# Mutating a nanobody against a tetratricopeptide repeat protein

The surface this nanobody covered was mostly helical: a hydrophobic patch of tryptophan, leucine and alanines, flanked by a serine-containing loop and a group of aromatic side chains. It belongs to a tetratricopeptide repeat protein from Gammaproteobacteria, and the sequence may represent just one domain. Nothing here was measured, and every structure and outcome is a computed prediction.

Target: FYRKGIGTDQNDDLAFEWCKKAANKGSESAQYALGNMYLNGVGVKQDISESQLWFKESCDNGFDFACSKVDKK

Starting nanobody (VHH): QVQLQESGGGLVQAGGSLRLSCAASGSFSRIYGGGWYRQAPGKLRELVAAIQNPTFIIYADSVKGRFTISRDNAKNTVYLQMNSLKAEDTAVYYCNALEVTEEGVRFYWGQGTQVTVSS

In silico complex, binder last:
């Protein structure tokens, strides 16, 4: 669920870049956001496998919202 | 829903300082962080600074050492202190925020505030 501002595709790309930088630095909240962006194809081509990897990383770092997104087998 | 309001822009001489504020209001669960972007005429919007918490901050190389981003969670406000301003800092500055929920994430953008640096 995304709210659009000025320059819709540019805004998604900028949001993805911001989340990607923070996620790579270990931010569990940004890792959860990045997982959602890959899941929904926001600012990046949809990639369910990449989404699952980021949700797992976020969950392993203690972000409880992400734990419910990780496939449980 | 979340509304973002930028303030603090204006006209300033080169070498001067401005402090931008981005206040979040409305109904929201949790704002995980915020950021500042800028767009000069005829250019693409670029990241200036982003903050999740006091130990997780990102700056564009062009503003490092001159700009400082900070956050007051009690006021749901993100600040950008801009020092040693240069003409090339002239742009419309936009704040954004990320709301995190169990259902997913939401991105919010402000309408922008003009910063003009005269030489």
């Amino acid at each position: 669920f995304y709210r659009k501002g000025i320059g819709t595709d540019q805004n998604d790309d900028l949001a993805f870049e911001w989340c990607k930088k923070a996620a790579n630095k270990g931010s569990e909240s940004a890792q959860y956001a990045l997982g959602n962006m890959y899941l929904n194809g926001v600012g990046v081509k949809q990639d369910i496998s990449e989404s699952q990897l980021w949700f797992k990383e976020s969950c392993d770092n203690g972000f409880d919202f992400a734990c419910s997104k990780v496939d449980k087998k | 829903q979340v509304q973002l309001q930028e303030s603090g822009g204006g006209l300033v001489q080169a070498g001067g300082s401005l402090r931008l504020s981005c206040a979040a209001s409305g109904s929201f669960s949790r704002i995980y962080g915020g950021g500042w972007y800028r767009q000069a005429p005829g250019k693409l919007r670029e990241l200036v600074a982003a903050i999740q918490n006091p130990t997780f901050i990102i700056y564009a190389d062009s503003v490092k050492g001159r700009f400082t981003i900070s956050r007051d969670n009690a006021k749901n406000t993100v600040y950008l202190q801009m020092n040693s301003l240069k003409a090339e800092d002239t742009a419309v500055y936009y704040c954004n925020a990320l709301e995190v929920t169990e259902e997913g994430v939401r991105f919010y953008w402000g309408q922008g505030t003009q910063v003009t640096v005269s030489s």

Numbering runs sequentially along each chain, with no antibody scheme. I label target residues as such, and all others belong to the nanobody.

At the start, framework residues Tyr37, Arg45 and Trp109 surrounded target Leu14. CDR2 lay along target Lys21 to Ser27, while CDR3 reached from target Ala15 to target Tyr32, Phe63 and Phe65. Each candidate was built on the current lead and compared with it, beginning with this design.

## A50L+V105I

Following A50L+V105I, the target was predicted to be bound about as well as by the current lead. Ala50 had rested on target Trp18, and Val105 on target Tyr32 and Ala33. Both mutations added hydrophobic bulk, but without a reliable pose I couldn't tell how it was accommodated. Neither was kept.

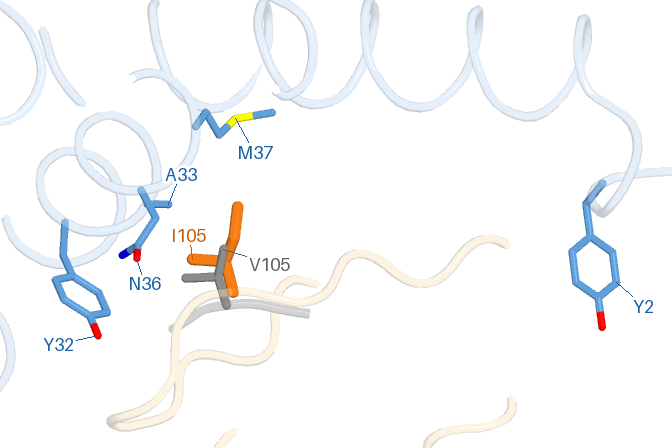
V105I near target Tyr32, Ala33 and Asn36, with the old side chain gray, the new one orange and target residues blue, as in every close-up. These views use one predicted model apiece and draw its polar contacts as dashes; only those that persist from model to model count as bonds in the text.

## E102P

Here's my read on E102P: probably no real difference in predicted affinity. Like the glutamate, proline packed against target Phe65 and made a backbone hydrogen bond to target Tyr32. The charge therefore looked dispensable, though Glu102 stayed.

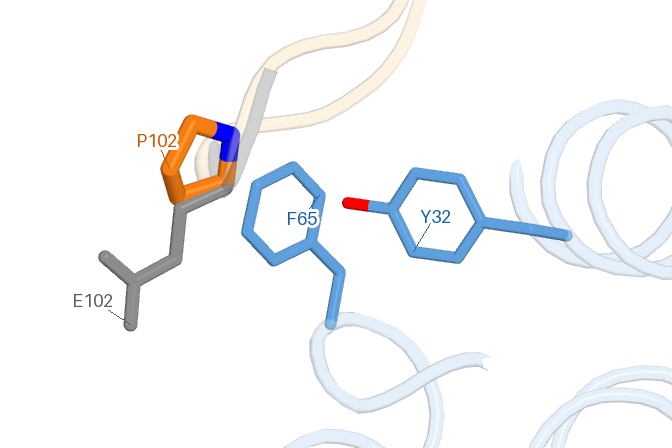
E102P beside target Tyr32 and Phe65.

## Y32F

In silico, the Y32F variant's affinity was on par with the current lead. The nanobody's Tyr32, in CDR1, had leaned on target Ser29. Removing its hydroxyl had no evident cost, but the pose was too uncertain to explain why, and the tyrosine remained.

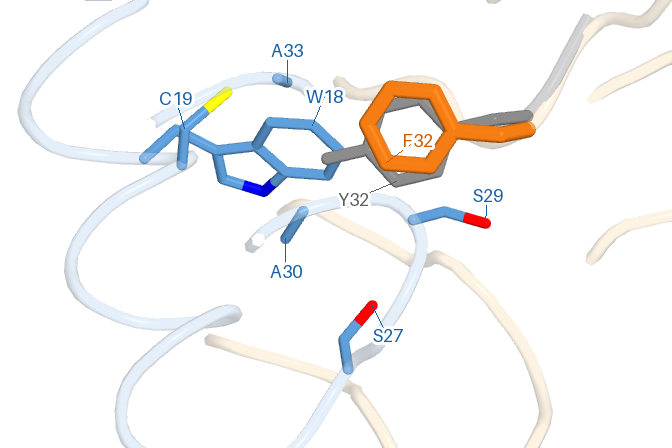
Y32F near target Ser27, Ser29 and Ala30.

## Q52D+T101D

Following Q52D+T101D, the target was predicted to be bound more tightly than by the current lead. In CDR2, Gln52 had hydrogen-bonded to target Ser27, whereas Asp52 reached both target Ser27 and Ser29, as a carboxylate between two serines readily can. Asp101 kept the threonine's backbone bond to target Tyr32. New backbone bonds also linked Asn53 to target Ser29 and Glu102 to target Lys69. Neither mutation was tested alone, and the pair became the current lead.

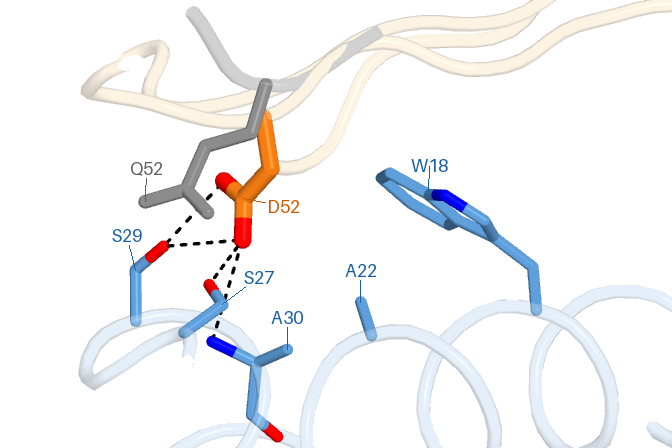
Q52D with target Ser27 and Ser29.

## Y32R+I58M

My read on Y32R+I58M was that predicted affinity probably didn't move. Arg32 lay against target Ser29 and Phe63 just as the tyrosine had. Ile58 had touched target Lys21 and Ala22, while Met58 touched target Trp18 and Lys21. Asn53 lost its backbone bond to target Ser29. Both sites seemed fairly tolerant, and the lead stood.

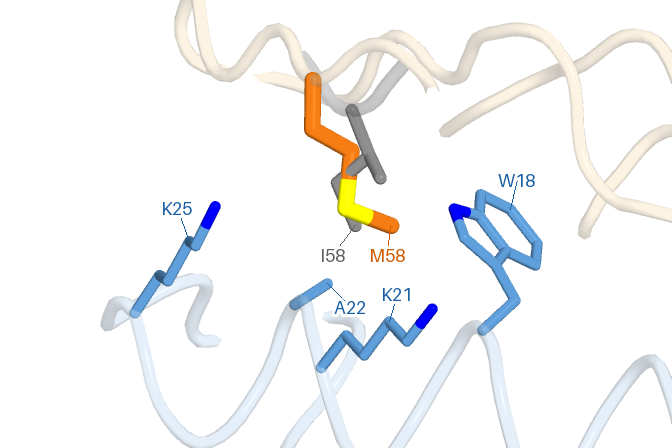
I58M among target Trp18, Lys21, Ala22 and Lys25.

## F56L+D101T

Computed affinity for F56L+D101T matched the current lead. Phe56 had covered target Lys25, Gly26 and Ser27, and leucine traded the glycine contact for target Ala22. Restoring Thr101 preserved the backbone bond to target Tyr32, which hinted that the charge at 101 mattered little, although the two mutations could have offset each other. Neither was carried forward.

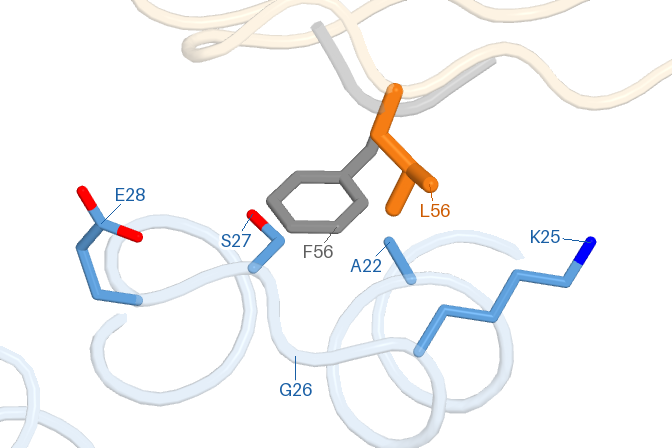
F56L beside target Ala22, Lys25, Gly26 and Ser27.

## N53Y+P54K+V105N

With N53Y+P54K+V105N, the target was expected to be bound better than by the current lead. Tyr53 replaced the asparagine's backbone bond to target Ser29 with packing on target Ser29 and Phe63, plus a hydrogen bond to target Glu28. Pro54 had only grazed that glutamate, but Lys54 formed a salt bridge with it.

In CDR3, Asn105 kept the valine's packing on target Ala33 and Asn36 and added hydrogen bonds to target Asn36 and the backbone of target Ala33. Target Ser29 lost its bond to Asp52 but gained a backbone bond with the nanobody's Tyr32. All three mutations plausibly found polar partners, so I couldn't credit just one. Together they became the current lead.

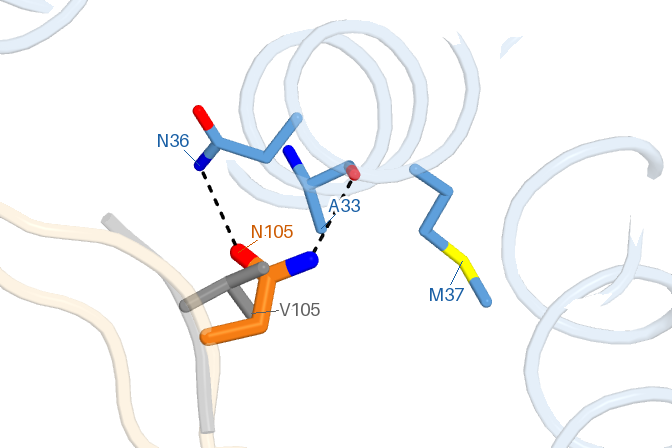
V105N with target Ala33, Asn36 and Met37.

## F107D

Here's my read on F107D: probably a loss in predicted affinity. The CDR3 phenylalanine had packed against target Ala15, Cys19 and Met37, while aspartate scarcely reached target Ala15. Leu98 also came away from target Trp18, and Tyr37 lost its bond to the backbone of target Leu14. A short, charged side chain likely left this hydrophobic patch uncovered. Phe107 stayed.

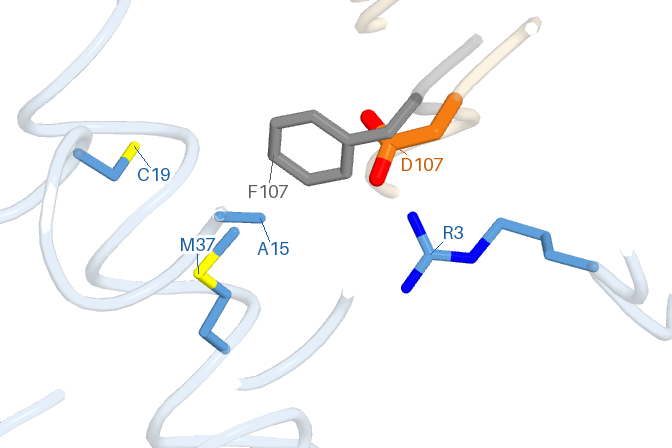
F107D near target Ala15, Cys19 and Met37.

## D52P

In silico, D52P bound about as well as the current lead. Asp52 had bonded to target Ser27 but sat near the like charge of target Glu28. Proline packed on target Ala22 instead, while the bonds from Tyr53 to target Glu28 and from the nanobody's Tyr32 to target Ser29 disappeared. New packing and reduced repulsion may have balanced those losses. Asp52 was retained.

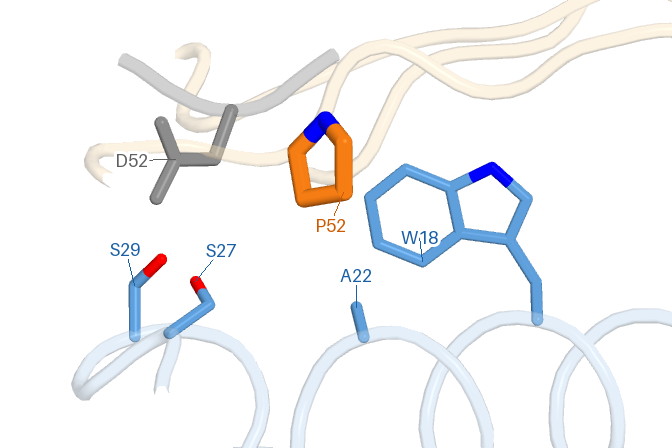
D52P near target Ala22, Ser27 and Ser29.

## G34D+G104L+N105K

Following G34D+G104L+N105K, the target was predicted to be bound far more weakly than by the current lead. Gly34 had just brushed target Trp18, Gly104 had skimmed target Tyr32 and Asn36, and Asn105 had bonded to target Ala33 and Asn36. No trustworthy pose emerged. Crowding at the former glycines or loss of the asparagine's bonds could have been responsible, and all three were dropped.

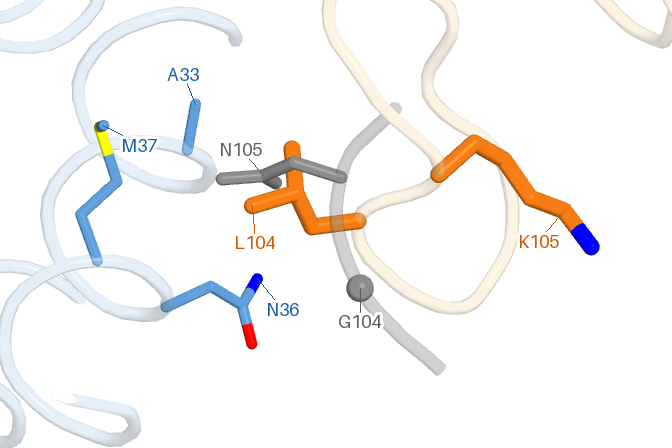
N105K and G104L near target Ala33, Asn36 and Met37.

## K54S+I58V+N105K

My read on K54S+I58V+N105K was a probable large loss in predicted affinity, again without a dependable pose. The mutations removed the lysine that paired with target Glu28, shortened the isoleucine lying on target Lys21 and Lys25, and replaced the asparagine bonded to target Asn36. Appearing in two large losses made N105K a suspect, though it was never isolated. The lead was unchanged.

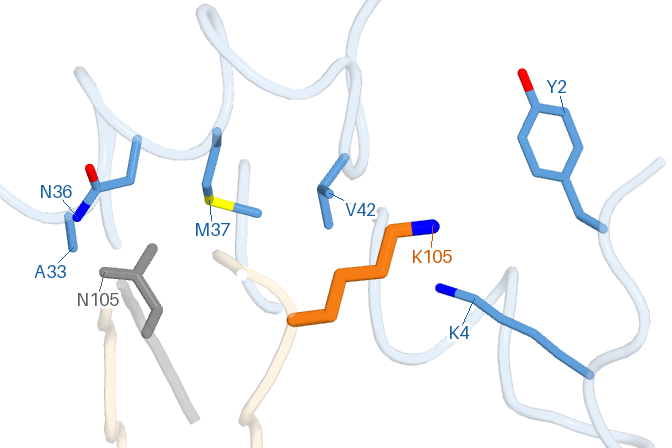
N105K near target Ala33, Asn36 and Met37, with the variant laid onto the earlier design's pose.

## I51T+Y53T+L98S

Computed affinity for I51T+Y53T+L98S fell far below the current lead. Ile51 had made little contact, but Tyr53 had engaged target Glu28, Ser29 and Phe63, and Leu98 had covered target Trp18 and Ala33. Small polar replacements probably gave up too much packing, although the candidate could not be placed with confidence. It was discarded.

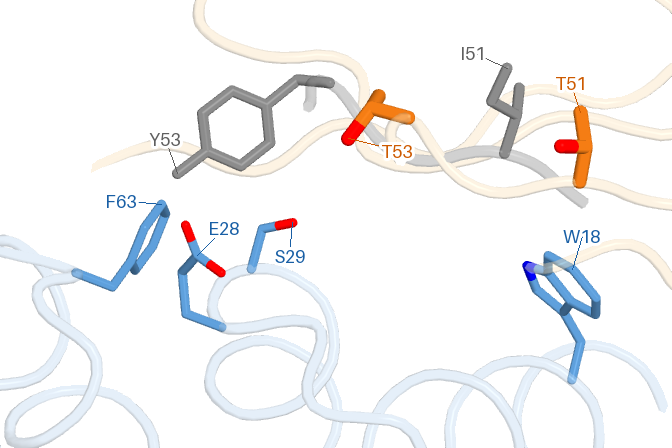
Y53T and I51T with target Trp18, Glu28, Ser29 and Phe63.

## G33T+D52T+E102I

After G33T+D52T+E102I, the target was expected to be bound less well than by the current lead. Thr33 packed on target Trp18, which glycine had hardly touched, and Ile102 kept the glutamate's contacts. Thr52 lost the bond to target Ser27 without gaining the packing that proline had found. The nanobody's Tyr32 lost its bond to target Ser29, and both it and Val100 left target Phe65. Either G33T or D52T might have unsettled the neighboring loops. None of the three was kept.

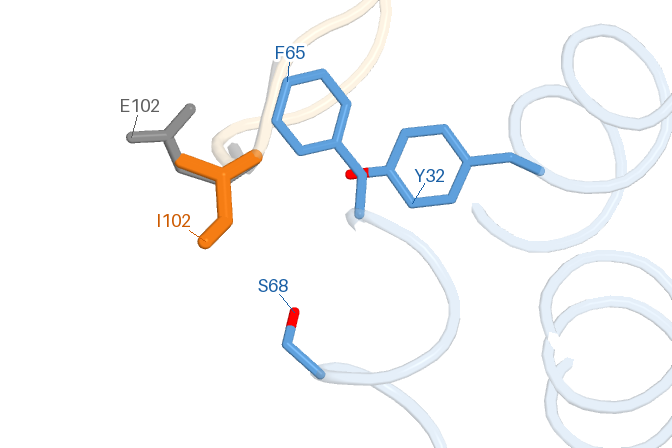
E102I beside target Tyr32, Phe65 and Ser68.

## F56M

Here's my read on F56M: probably a large gain in predicted affinity. Phe56 had touched target Lys25 and Ser27, and methionine added target Ala22. Gly34 gained a backbone bond to target Trp18, although the bonds from Glu102 to target Lys69 and from Asn105 to target Ala33 were lost.

Leucine had also reached target Ala22 in a candidate that gained nothing, so that contact alone seemed insufficient. My inference was that a flexible, unbranched chain let the nanobody settle better. This became the current lead.

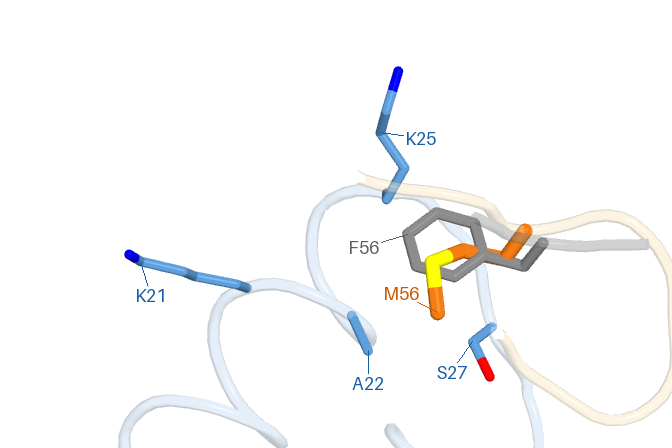
F56M among target Lys21, Ala22, Lys25 and Ser27.

## Y32F+M56L

In silico, the Y32F+M56L variant's affinity declined relative to the current lead. Phe32 kept the tyrosine's contacts with target Ser29 and Phe63 and added target Phe65. Leu56 held target Ala22 and Lys25 but lost target Ser27. Since Y32F had been neutral in the starting design, losing methionine seemed the likelier cause. Both mutations were dropped.

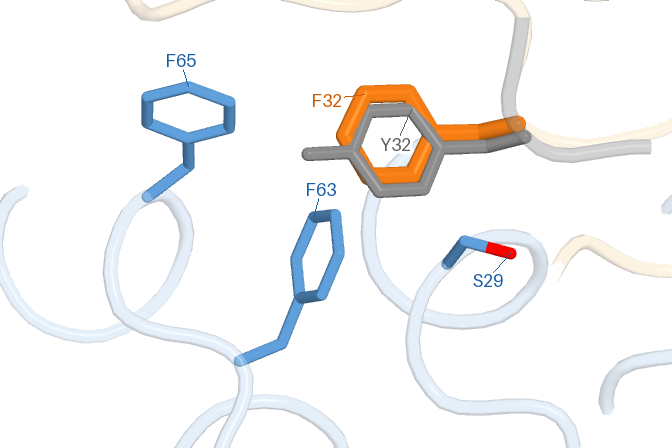
Y32F with target Ser29, Phe63 and Phe65.

## I51L+D52Q+F107L

Following I51L+D52Q+F107L, the target was predicted to be bound much worse than by the current lead. Ile51 had only grazed target Trp18, Asp52 had bonded to target Ser27, and Phe107 had covered target Ala15, Trp18 and Cys19. Giving up the ring and undoing Q52D were both plausible costs, but no reliable pose was available to help tell them apart. The lead stood.

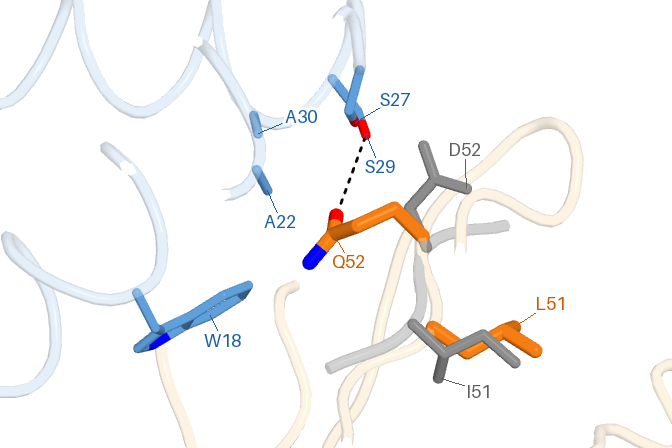
D52Q and I51L near target Trp18, Ala22, Ser27 and Ser29.

## G34A+E102D

My read on G34A+E102D was that predicted affinity probably dropped. Ala34 lost the glycine's backbone bond to target Trp18. Asp102 stayed on target Phe65 but lost the backbone bond to target Tyr32, which both proline and isoleucine had preserved. Either loss could have mattered, and neither mutation was kept.

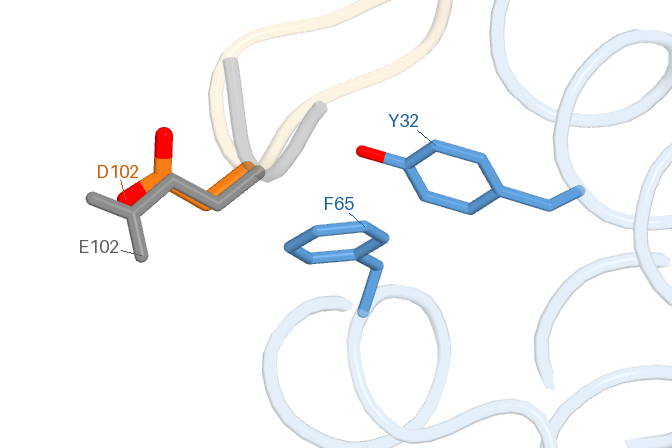
E102D beside target Tyr32 and Phe65.

## G35S

Computed affinity for G35S was level with the current lead. Gly35 had scarcely met target Trp18, whereas serine packed against it and formed a hydrogen bond. Leu47 and Asn96 also engaged that tryptophan, but Gly34 lost its bond to it. This looked like an even trade, and Gly35 remained.

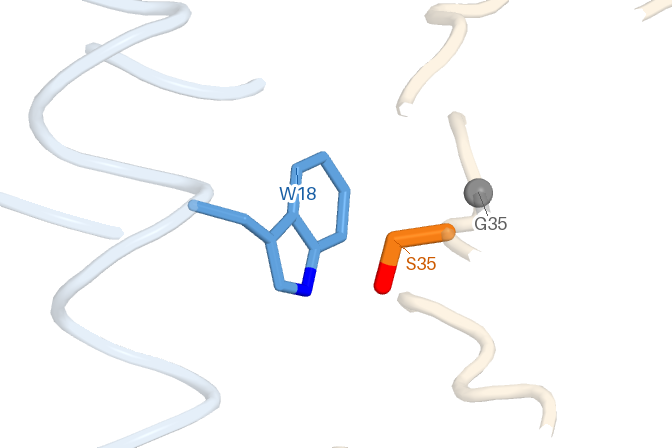
G35S with target Trp18.

## M56L+I58T+N105T

With M56L+I58T+N105T, the target was predicted to be bound more weakly than by the current lead. Leu56 lost target Ala22, Thr58 lost target Lys25, and Gly34 no longer bonded to target Trp18. Thr105 kept the asparagine's bond to target Asn36, so I suspected the thinner CDR2 packing, in line with the other candidate containing M56L. These mutations were not carried forward.

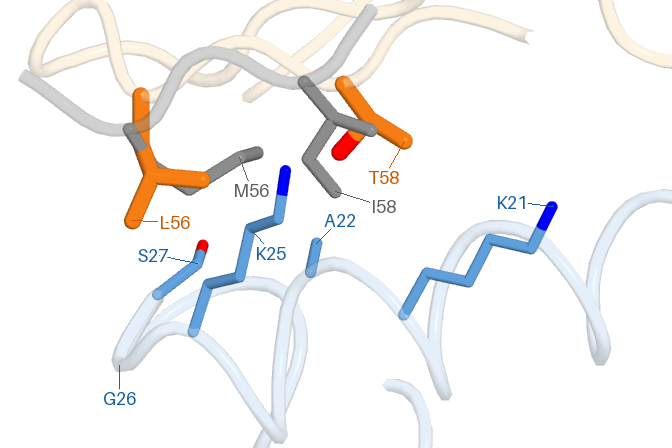
M56L and I58T along target Lys21, Ala22, Lys25 and Ser27.

## The final design

The best design overall carried Q52D+N53Y+P54K+F56M+T101D+V105N. Its modelled interface was confident, and its predicted binding was far better than that of the starting nanobody.

Final nanobody: QVQLQESGGGLVQAGGSLRLSCAASGSFSRIYGGGWYRQAPGKLRELVAAIDYKTMIIYADSVKGRFTISRDNAKNTVYLQMNSLKAEDTAVYYCNALEVDEEGNRFYWGQGTQVTVSS

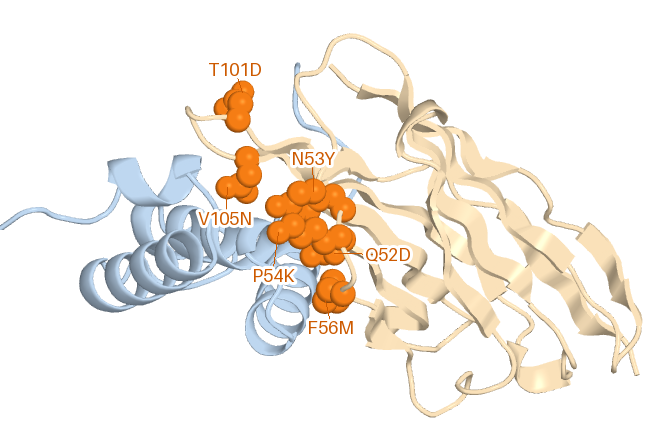
The whole final complex, with the target pale blue, the nanobody pale orange and the side chains that differ from the start as orange spheres.

## What this target wants from a binder

The predictions favored hydrophobic cover for the helical face: Phe107 over target Ala15, Trp18 and Cys19, Leu98 on target Trp18 and Ala33, and Val100 among target Tyr32, Phe63 and Phe65. Tyr37, Arg45 and Trp109 packed on target Leu14 in the final model. Val100 and those three framework residues were never varied. The clearest single gain came from flexible Met56 against target Ala22, Lys25 and Ser27, with Ile58 packing alongside.

At the polar edges, the predictions favored Tyr53 and a positive Lys54 facing target Glu28, and a hydrogen-bonding Asn105 facing target Asn36, though these were only shown to help as a group. Position 52 did equally well with aspartate or proline. Positions 101 and 102 bonded to target Tyr32 through the backbone and seemed not to need their charges.

The firmest thing to avoid was aspartate in place of Phe107. Evidence from combined mutations also argued against lysine at 105, leucine in place of Met56, small polar residues at 53 and 98, and side chains added at Gly34 or Gly104.